The target is a bacterial four helix bundle protein: MYSLKWHKNLSEEKWFNRSRGQQVLMIANELNRAKNHIVTGRTDSVNECYERAFELTDLTSSDPKWRGKLKELRRFREVLAMQYTAEKKDIRMNTLLYIHLIRLSAEASRLLFPAKTIPK

The starting binder is a nanobody, numbered sequentially rather than by an antibody scheme: EVQLLESGGGEVQPGGSLRLSCAASGFTISDYAMSWYRQAPGKQREWVSTIDFDGDTYYAESVKGRFTISRDNAKNTLYLQMSSLRAEDTAVYYCAAQLVFDYDRNLVYEEDYQYWGQGTLVTVKP

The predicted pose of the binder on its target:
Amino acid sequence: MYSLKWHKNLSEEKWFNRSRGQQVLMIANELNRAKNHIVTGRTDSVNECYERAFELTDLTSSDPKWRGKLKELRRFREVLAMQYTAEKKDIRMNTLLYIHLIRLSAEASRLLFPAKTIPK
Amino acid sequence: EVQLLESGGGEVQPGGSLRLSCAASGFTISDYAMSWYRQAPGKQREWVSTIDFDGDTYYAESVKGRFTISRDNAKNTLYLQMSSLRAEDTAVYYCAAQLVFDYDRNLVYEEDYQYWGQGTLVTVKP
């Protein structure tokens, strides 16, 4: 599996060198982006985000660091597939997927920044 | 408390050099992808360079060969060495700590995925 559709500059070696929390956050970011596209009604863009999330999830499932949590990764992928194939994208399901991902790694939760007001 | 503070901006002649610094506090920069962005007046903020978690470096095509990103983990500080400066490099330069980095997408992410400094102005005279 050397040919990634979306993450063309991402090698297996580079991905496996990331911590579990870093891997979770990158997948979760695709769900963050999908949320915004659901709100704006851009279904093709939502599907792209989910396709990127599938690609990273599958690569993550081959990482030995995840052997003890393969059931959880497979369940996440299964629910994501239900959301991906749905004709209307449910924003509440997208939020549930995001929360379940973050909960797979305590490190992911700890790396999140506190809320901050940023100048526009 | 989390803070990013840029310094080193100023006025410079074309062909000149500047070194920008970004001092981080409240977190360890090696836990994040660290990036520089810039915003020229009236334009959208654009990605300049990133140093990833593993120390690999990436550059926008417009600055490749002229700018060098680096970090000093002991000082918790990110740097941007700029050389061969041109008028189009005039912008406010922002330091960012990012929870994720995807080279195929250099997007500004949600607030809780990025933490931004206040910016430092670089002016390259015409």
């Amino acid at each position: 599996m050397y040919s990634l559709k979306w993450h063309k500059n991402l090698s297996e070696e580079k991905w496996f060198n990331r911590s579990r929390g870093q891997q979770v956050l990158m997948i979760a970011n695709e769900l963050n982006r999908a949320k915004n596209h659901i709100v704006t009604g851009r279904t093709d863009s939502v599907n792209e985000c989910y396709e990127r999330a599938f690609e990273l999830t599958d690569l993550t499932s081959s990482d030995p660091k995840w052997r003890g949590k393969l059931k959880e990764l497979r369940r996440f992928r299964e629910v994501l597939a239900m959301q991906y194939t749905a004709e209307k994208k449910d924003i509440r399901m997208n939020t549930l997927l995001y929360i379940h991902l973050i909960r797979l790694s305590a490190e992911a939760s700890r790396l999140l920044f506190p809320a901050k007001t940023i100048p526009k | 408390e989390v803070q990013l503070l840029e310094s080193g901006g100023g006025e410079v002649q074309p062909g000149g050099s500047l070194r920008l610094s970004c001092a981080a506090s409240g977190f360890t920069i090696s836990d994040y992808a660290m990036s520089w962005y810039r915003q020229a007046p009236g334009k959208q903020r654009e990605w300049v360079s990133t140093i990833d978690f593993d120390g690999d470096t990436y550059y926008a095509e417009s600055v490749k060969g002229r700018f060098t990103i680096s970090r000093d983990n002991a000082k918790n500080t990110l740097y941007l060495q700029m050389s061969s400066l041109r008028a189009e490099d005039t912008a406010v330069y922002y330091c960012a700590a990012q929870l994720v980095f995807d080279y195929d997408r250099n997007l500004v992410y949600e607030e809780d995925y990025q933490y931004w400094g206040q910016g430092t102005l670089v002016t390259v005279k015409p």

The site spans helices and neighbouring loops. Aspartates in the binder's CDR2 loop pair with target Lys14 and Arg18, while CDR3 lies across target Leu25, Met26 and Asn29, near Arg33 and Arg52. All structures and binding effects here are computed predictions, not measurements.

Is the D104K variant worth synthesizing for tighter binding? No, it probably binds far worse, according to the prediction. Binder Asp104 hydrogen-bonds to target Asn9 and the Lys8 backbone, whereas the lysine variant has no reliable pose. Added positive charge may suit this basic site poorly.

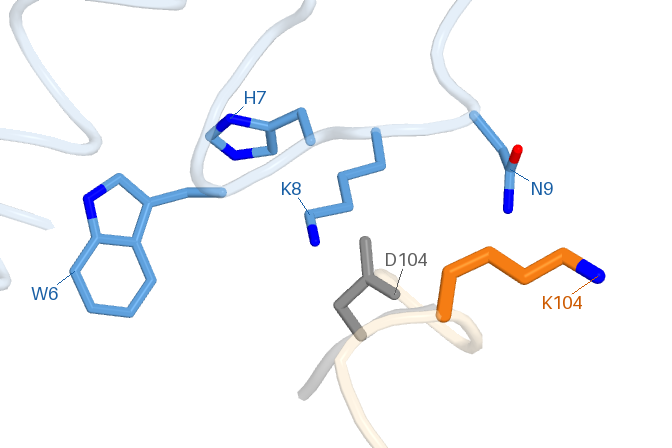
D104K near target Lys8 and Asn9, with the old side chain gray, the new one orange and target residues blue. Here and below, any dashes link polar atoms that lie close in one sampled model; the text counts only contacts that most of the models share.

What verdict does F53T earn? Unfavourable; predicted binding goes down. Binder Phe53 rests against target Arg18 and Gln22, which the smaller threonine only grazes. The binder shifts and loses hydrogen bonds elsewhere, suggesting that the ring helps seat it.

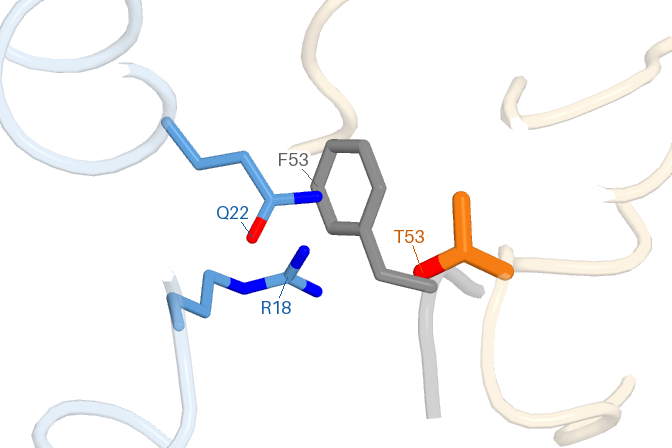
F53T beside target Arg18 and Gln22.

What is the outcome of combining Y32N, Y103D, R105K and Y113W? A large reduction in modelled binding. The original tyrosines contact target residues including Leu111, Asn9 and Leu25, and binder Arg105 pairs with target Glu30. The variant cannot be placed reliably, and no single replacement can be blamed.

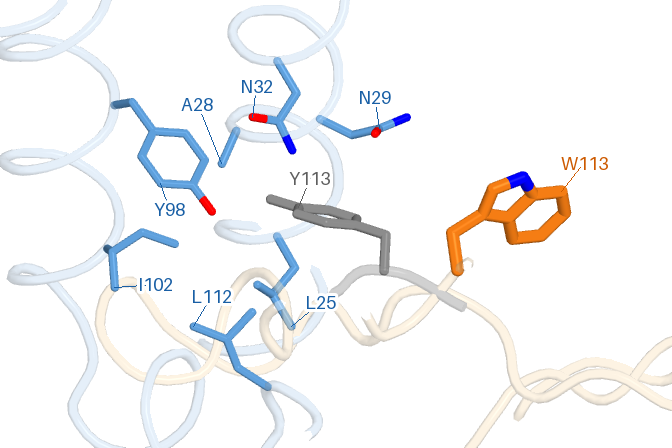
Y113W laid onto the earlier pose, near target Leu25, Asn29, Tyr98 and Leu112.

Is binding preserved, improved or reduced following Y32M and D104Q? Reduced, in the prediction. Binder Met32 gives up the tyrosine's contacts with target Leu111 and Phe113, while binder Gln104 keeps the hydrogen bond to the target's Lys8 backbone in a shifted pose. The missing ring, the missing charge or both could matter.

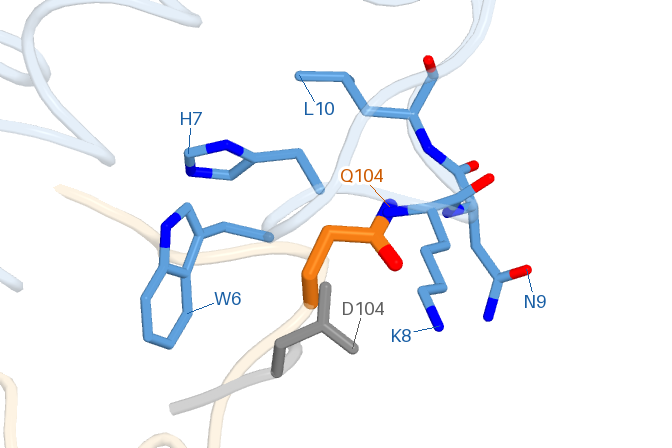
D104Q beside target Trp6, His7, Lys8 and Asn9.

Do F53R and Y115T weaken the interaction? Yes, they are predicted to weaken it greatly. They remove rings that lie against target Arg18 and Gln22, and Phe113 and Lys116, respectively. No dependable pose emerges, so repulsion between binder Arg53 and target Arg18 is only a possibility.

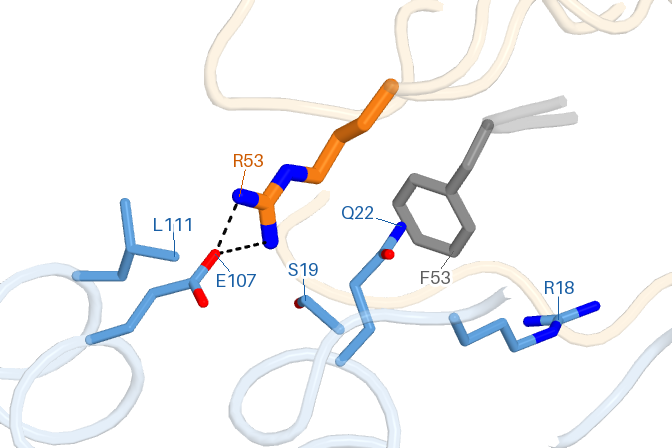
F53R near target Arg18 and Gln22.

Is a variant with V100Y and D112E worth making? Yes, likely so, as computed binding improves. Binder Asp112 hardly reaches the target, but the longer glutamate hydrogen-bonds to target Asn29 and forms a salt bridge with Arg33. Binder Tyr100 keeps contact with target Leu25 and Asn29 but leaves Met26, and the pose shifts. The glutamate's reach plausibly helps, though this pair does not isolate it. Both replacements enter the working design, the best so far and the basis for comparison.

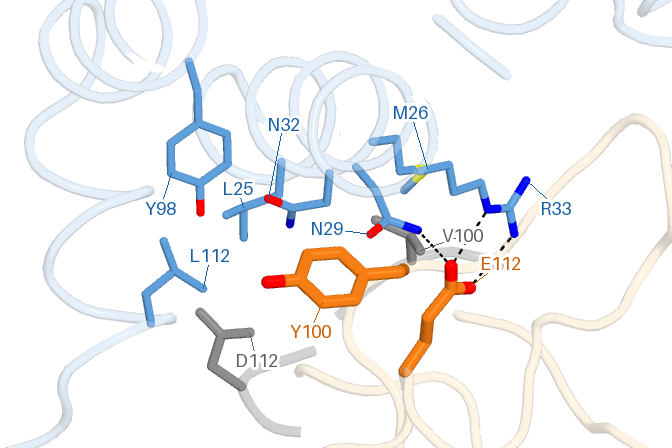
V100Y and D112E near target Leu25, Met26, Asn29 and Arg33.

What is the verdict on D54L with Y58T? Strongly unfavourable; modelled binding drops. Binder Leu54 touches target Asn17 and Arg18 but cannot reproduce the aspartate's salt bridges to Lys14 and Arg18. Binder Asp52 also loses its bridge to target Lys14. Since binder Tyr58 makes only glancing contact in the working design, lost charge pairing seems the likelier cause.

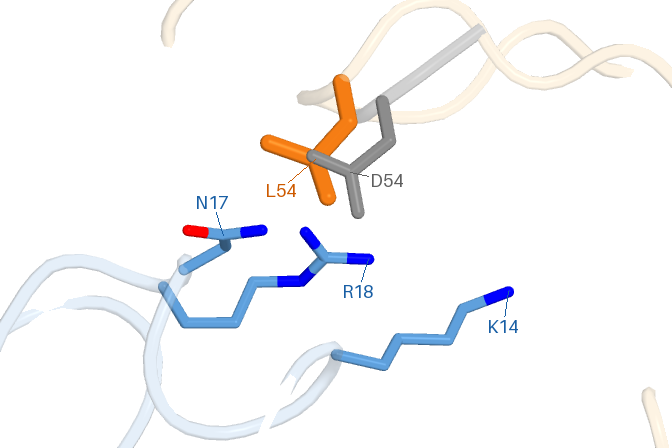
D54L beside target Lys14, Asn17 and Arg18.

What does D104E do to binding? It brings a predicted reduction. The glutamate retains the salt bridge to target Arg52 and contact with Trp6, but leaves His7. With charge unchanged, the extra length may simply fit less well.

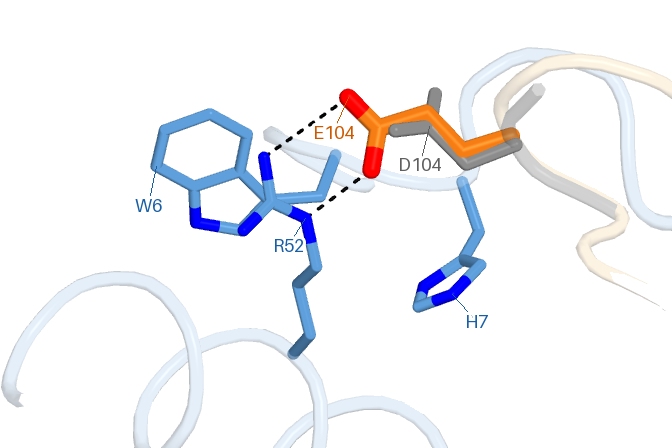
D104E beside target Trp6, His7 and Arg52.

Does binding hold, rise or fall after E112L? It is predicted to fall steeply. Leucine lies against target Asn32 and can form neither the hydrogen bond to Asn29 nor the salt bridge to Arg33. The binder moves, and its Asp102 also loses target Arg33, which may compound the cost.

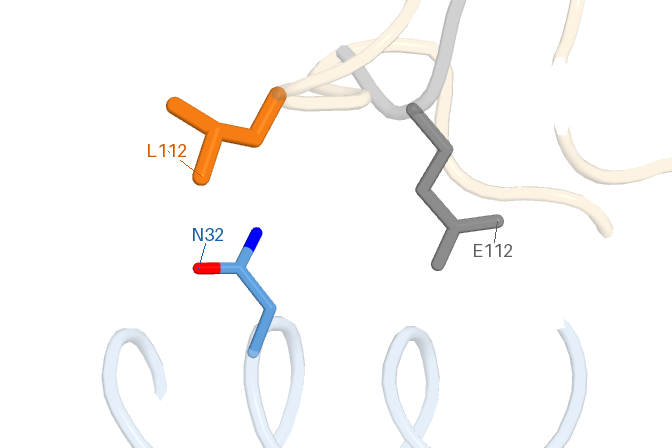
E112L near target Asn32, with the old binder laid onto the new pose.

Does E112N weaken the interaction? Yes, the modelled interaction weakens. Asparagine still hydrogen-bonds to target Asn29, but the salt bridge to Arg33 disappears and the pose shifts. The penalty is milder than with leucine, suggesting that hydrogen bonding and charge each contribute.

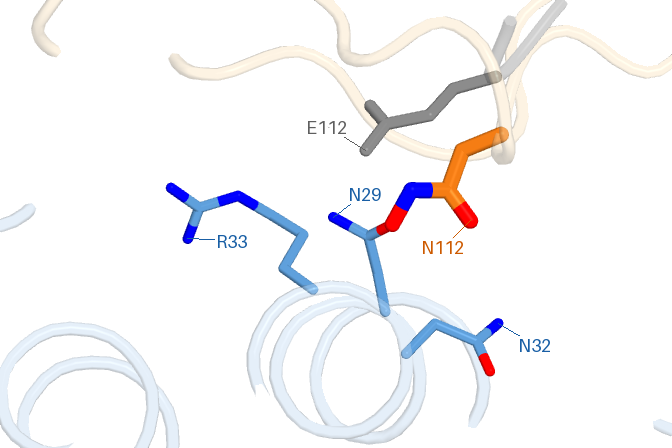
E112N beside target Asn29, Asn32 and Arg33.

Would F101I, Y103Q, Y109D and E112Y together merit synthesis? No, the variant is expected to bind far worse. In the working design, binder Tyr103 nestles among target Leu10, Lys14, Trp15 and Met26, binder Tyr109 and Glu112 engage target Arg33, and binder Phe101 merely brushes target Met26. Without a trustworthy new pose, the contacts cannot show which loss matters.

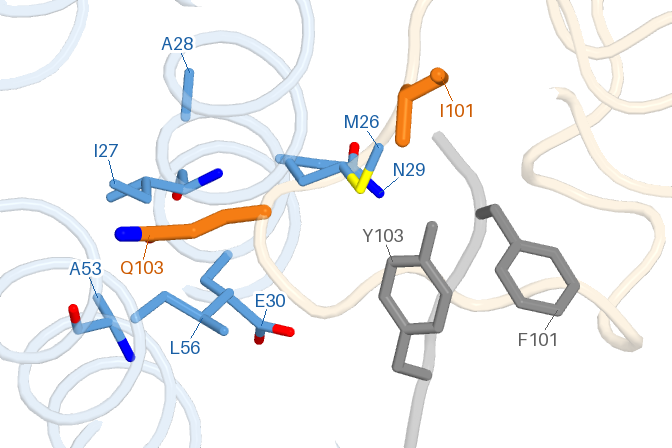
Y103Q and F101I laid onto the earlier pose, near target Met26, Asn29 and Glu30.

What verdict fits Y100S? Unfavourable; computed binding goes down sharply. Serine still touches target Asn29 but no longer Leu25, and binder Tyr103 parts from target Trp15. The small polar side chain probably offers too little nonpolar surface here.

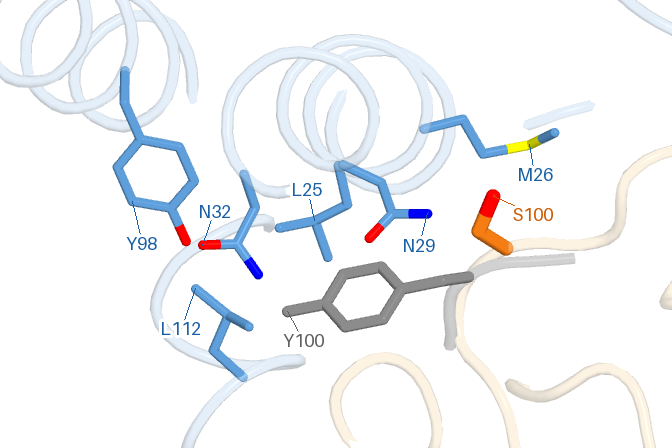
Y100S near target Leu25, Met26 and Asn29.

What is the binding outcome of Y100T? A predicted improvement. Threonine keeps the tyrosine's contacts with target Leu25 and Asn29, adds Met26, and hydrogen-bonds to Asn29. It differs from serine by only a methyl group, so that branch probably supplies useful packing. Thr100 joins the working design.

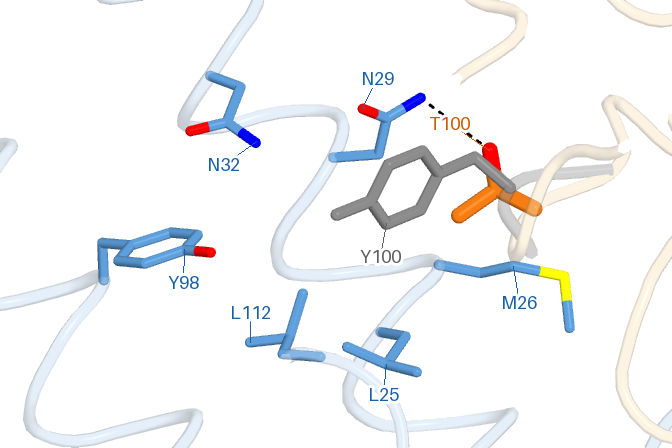
Y100T near target Leu25, Met26 and Asn29.

Is binding preserved, improved or reduced by D54E, T100I, Y103D and E112Q? Greatly reduced, as modelled. In a shifted pose, binder Glu54 bridges to target Arg18 but not Lys14, and binder Ile100 misses target Leu25. Binder Asp103 trades the tyrosine's niche for target Asn9, while binder Gln112 leaves target Asn29 and Arg33 for Leu112 and Phe113. Any of these could contribute.

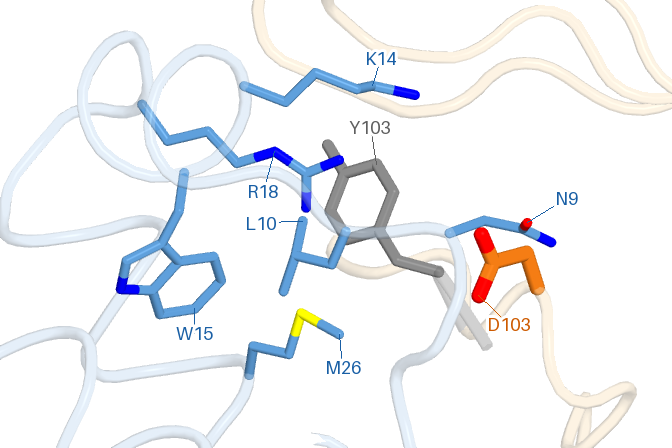
Y103D near target Asn9, Leu10, Lys14, Trp15 and Met26.

Do A33V, Q98S, T100V and D102S weaken the interaction? No, the predicted interaction tightens. Binder Val100 gives up a hydrogen bond but still covers target Leu25, Met26 and Asn29. Binder Ser102 exchanges salt bridges with target Arg33 and Arg52 for a hydrogen bond to Arg33, perhaps relieving repulsion from target Glu30. Binder Tyr103 also gains a hydrogen bond to target Arg18, while binder Val33 and Ser98 make no lasting contact. Credit cannot be divided, and all four pass into the working design.

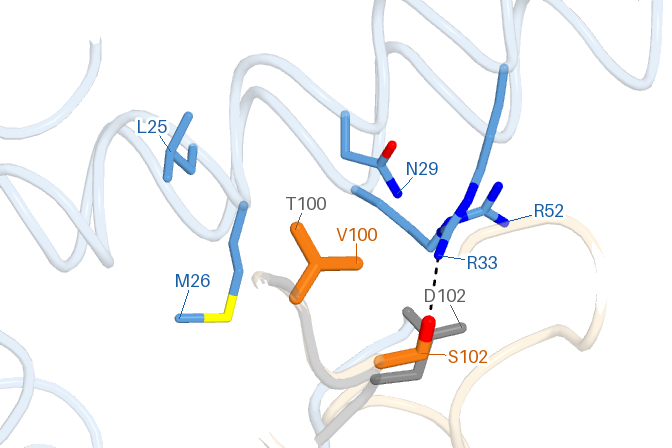
T100V and D102S near target Leu25, Met26, Asn29, Arg33 and Arg52.

Is E112Y worth synthesizing? No, much weaker binding is expected. Tyrosine leans on target Arg33 and hydrogen-bonds to Glu30, but forfeits the glutamate's salt bridge and its bond to target Asn29. Binder Ser102 and Tyr103 lose hydrogen bonds too, so the ring apparently cannot stand in for the charge.

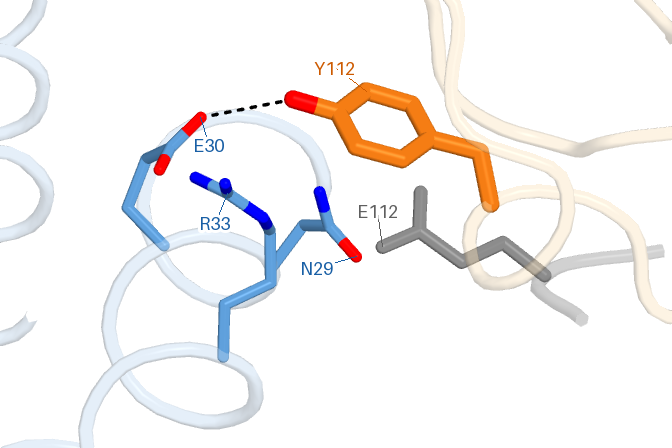
E112Y beside target Asn29, Glu30 and Arg33.

What verdict goes to Y103L with D104Q? Very unfavourable; predicted binding falls. Binder Leu103 still meets target Leu10, Trp15 and Met26, but loses Lys14 and the hydrogen bond to Arg18. Binder Gln104 only skims target Trp6, His7 and Arg52, with no salt bridge. The two effects cannot be separated.

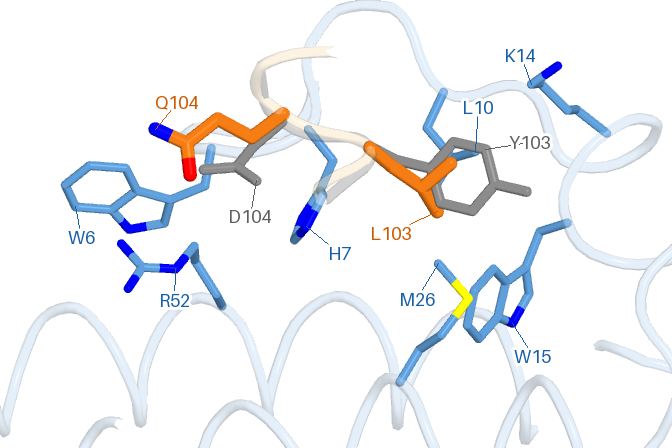
Y103L and D104Q among target Trp6, His7, Leu10, Trp15, Met26 and Arg52.

The best design overall carries A33V, Q98S, D102S and D112E, with its original Val100 restored. It has a confidently modelled interface and is predicted to bind far better than the start.

Its sequence is: EVQLLESGGGEVQPGGSLRLSCAASGFTISDYVMSWYRQAPGKQREWVSTIDFDGDTYYAESVKGRFTISRDNAKNTLYLQMSSLRAEDTAVYYCAASLVFSYDRNLVYEEEYQYWGQGTLVTVKP

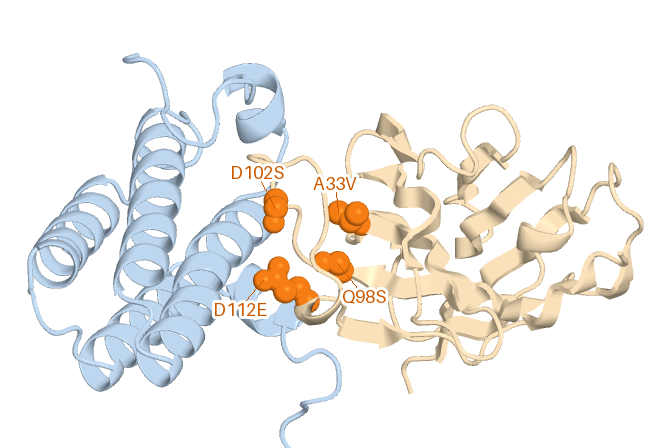
The final complex, with the target pale blue, the binder pale orange and side chains that differ from the start as orange spheres.

The predictions favour well-placed acids around a nonpolar centre. Binder Asp52, Asp54 and Asp56 meet target Lys14, with Asp54 also reaching target Arg18. Length appears to matter: binder position 104 prefers aspartate to glutamate beside target Arg52, while position 112 does best with glutamate spanning target Asn29 and Arg33. At binder position 102, near target Glu30, neutral serine appears in the best design, though its own effect is untested.

For packing, the predictions favour compact, branched valine or threonine at binder position 100, over target Leu25 and Met26, alongside the unvaried binder Leu99. They also favour keeping binder Phe53 against target Arg18 and Gln22, and binder Tyr103 among target Leu10, Lys14, Trp15 and Met26, although that tyrosine is only ever replaced in combination. They argue against serine at binder position 100, lysine at 104, uncharged side chains at 112, and variants that strip away these rings or the CDR2 salt bridges.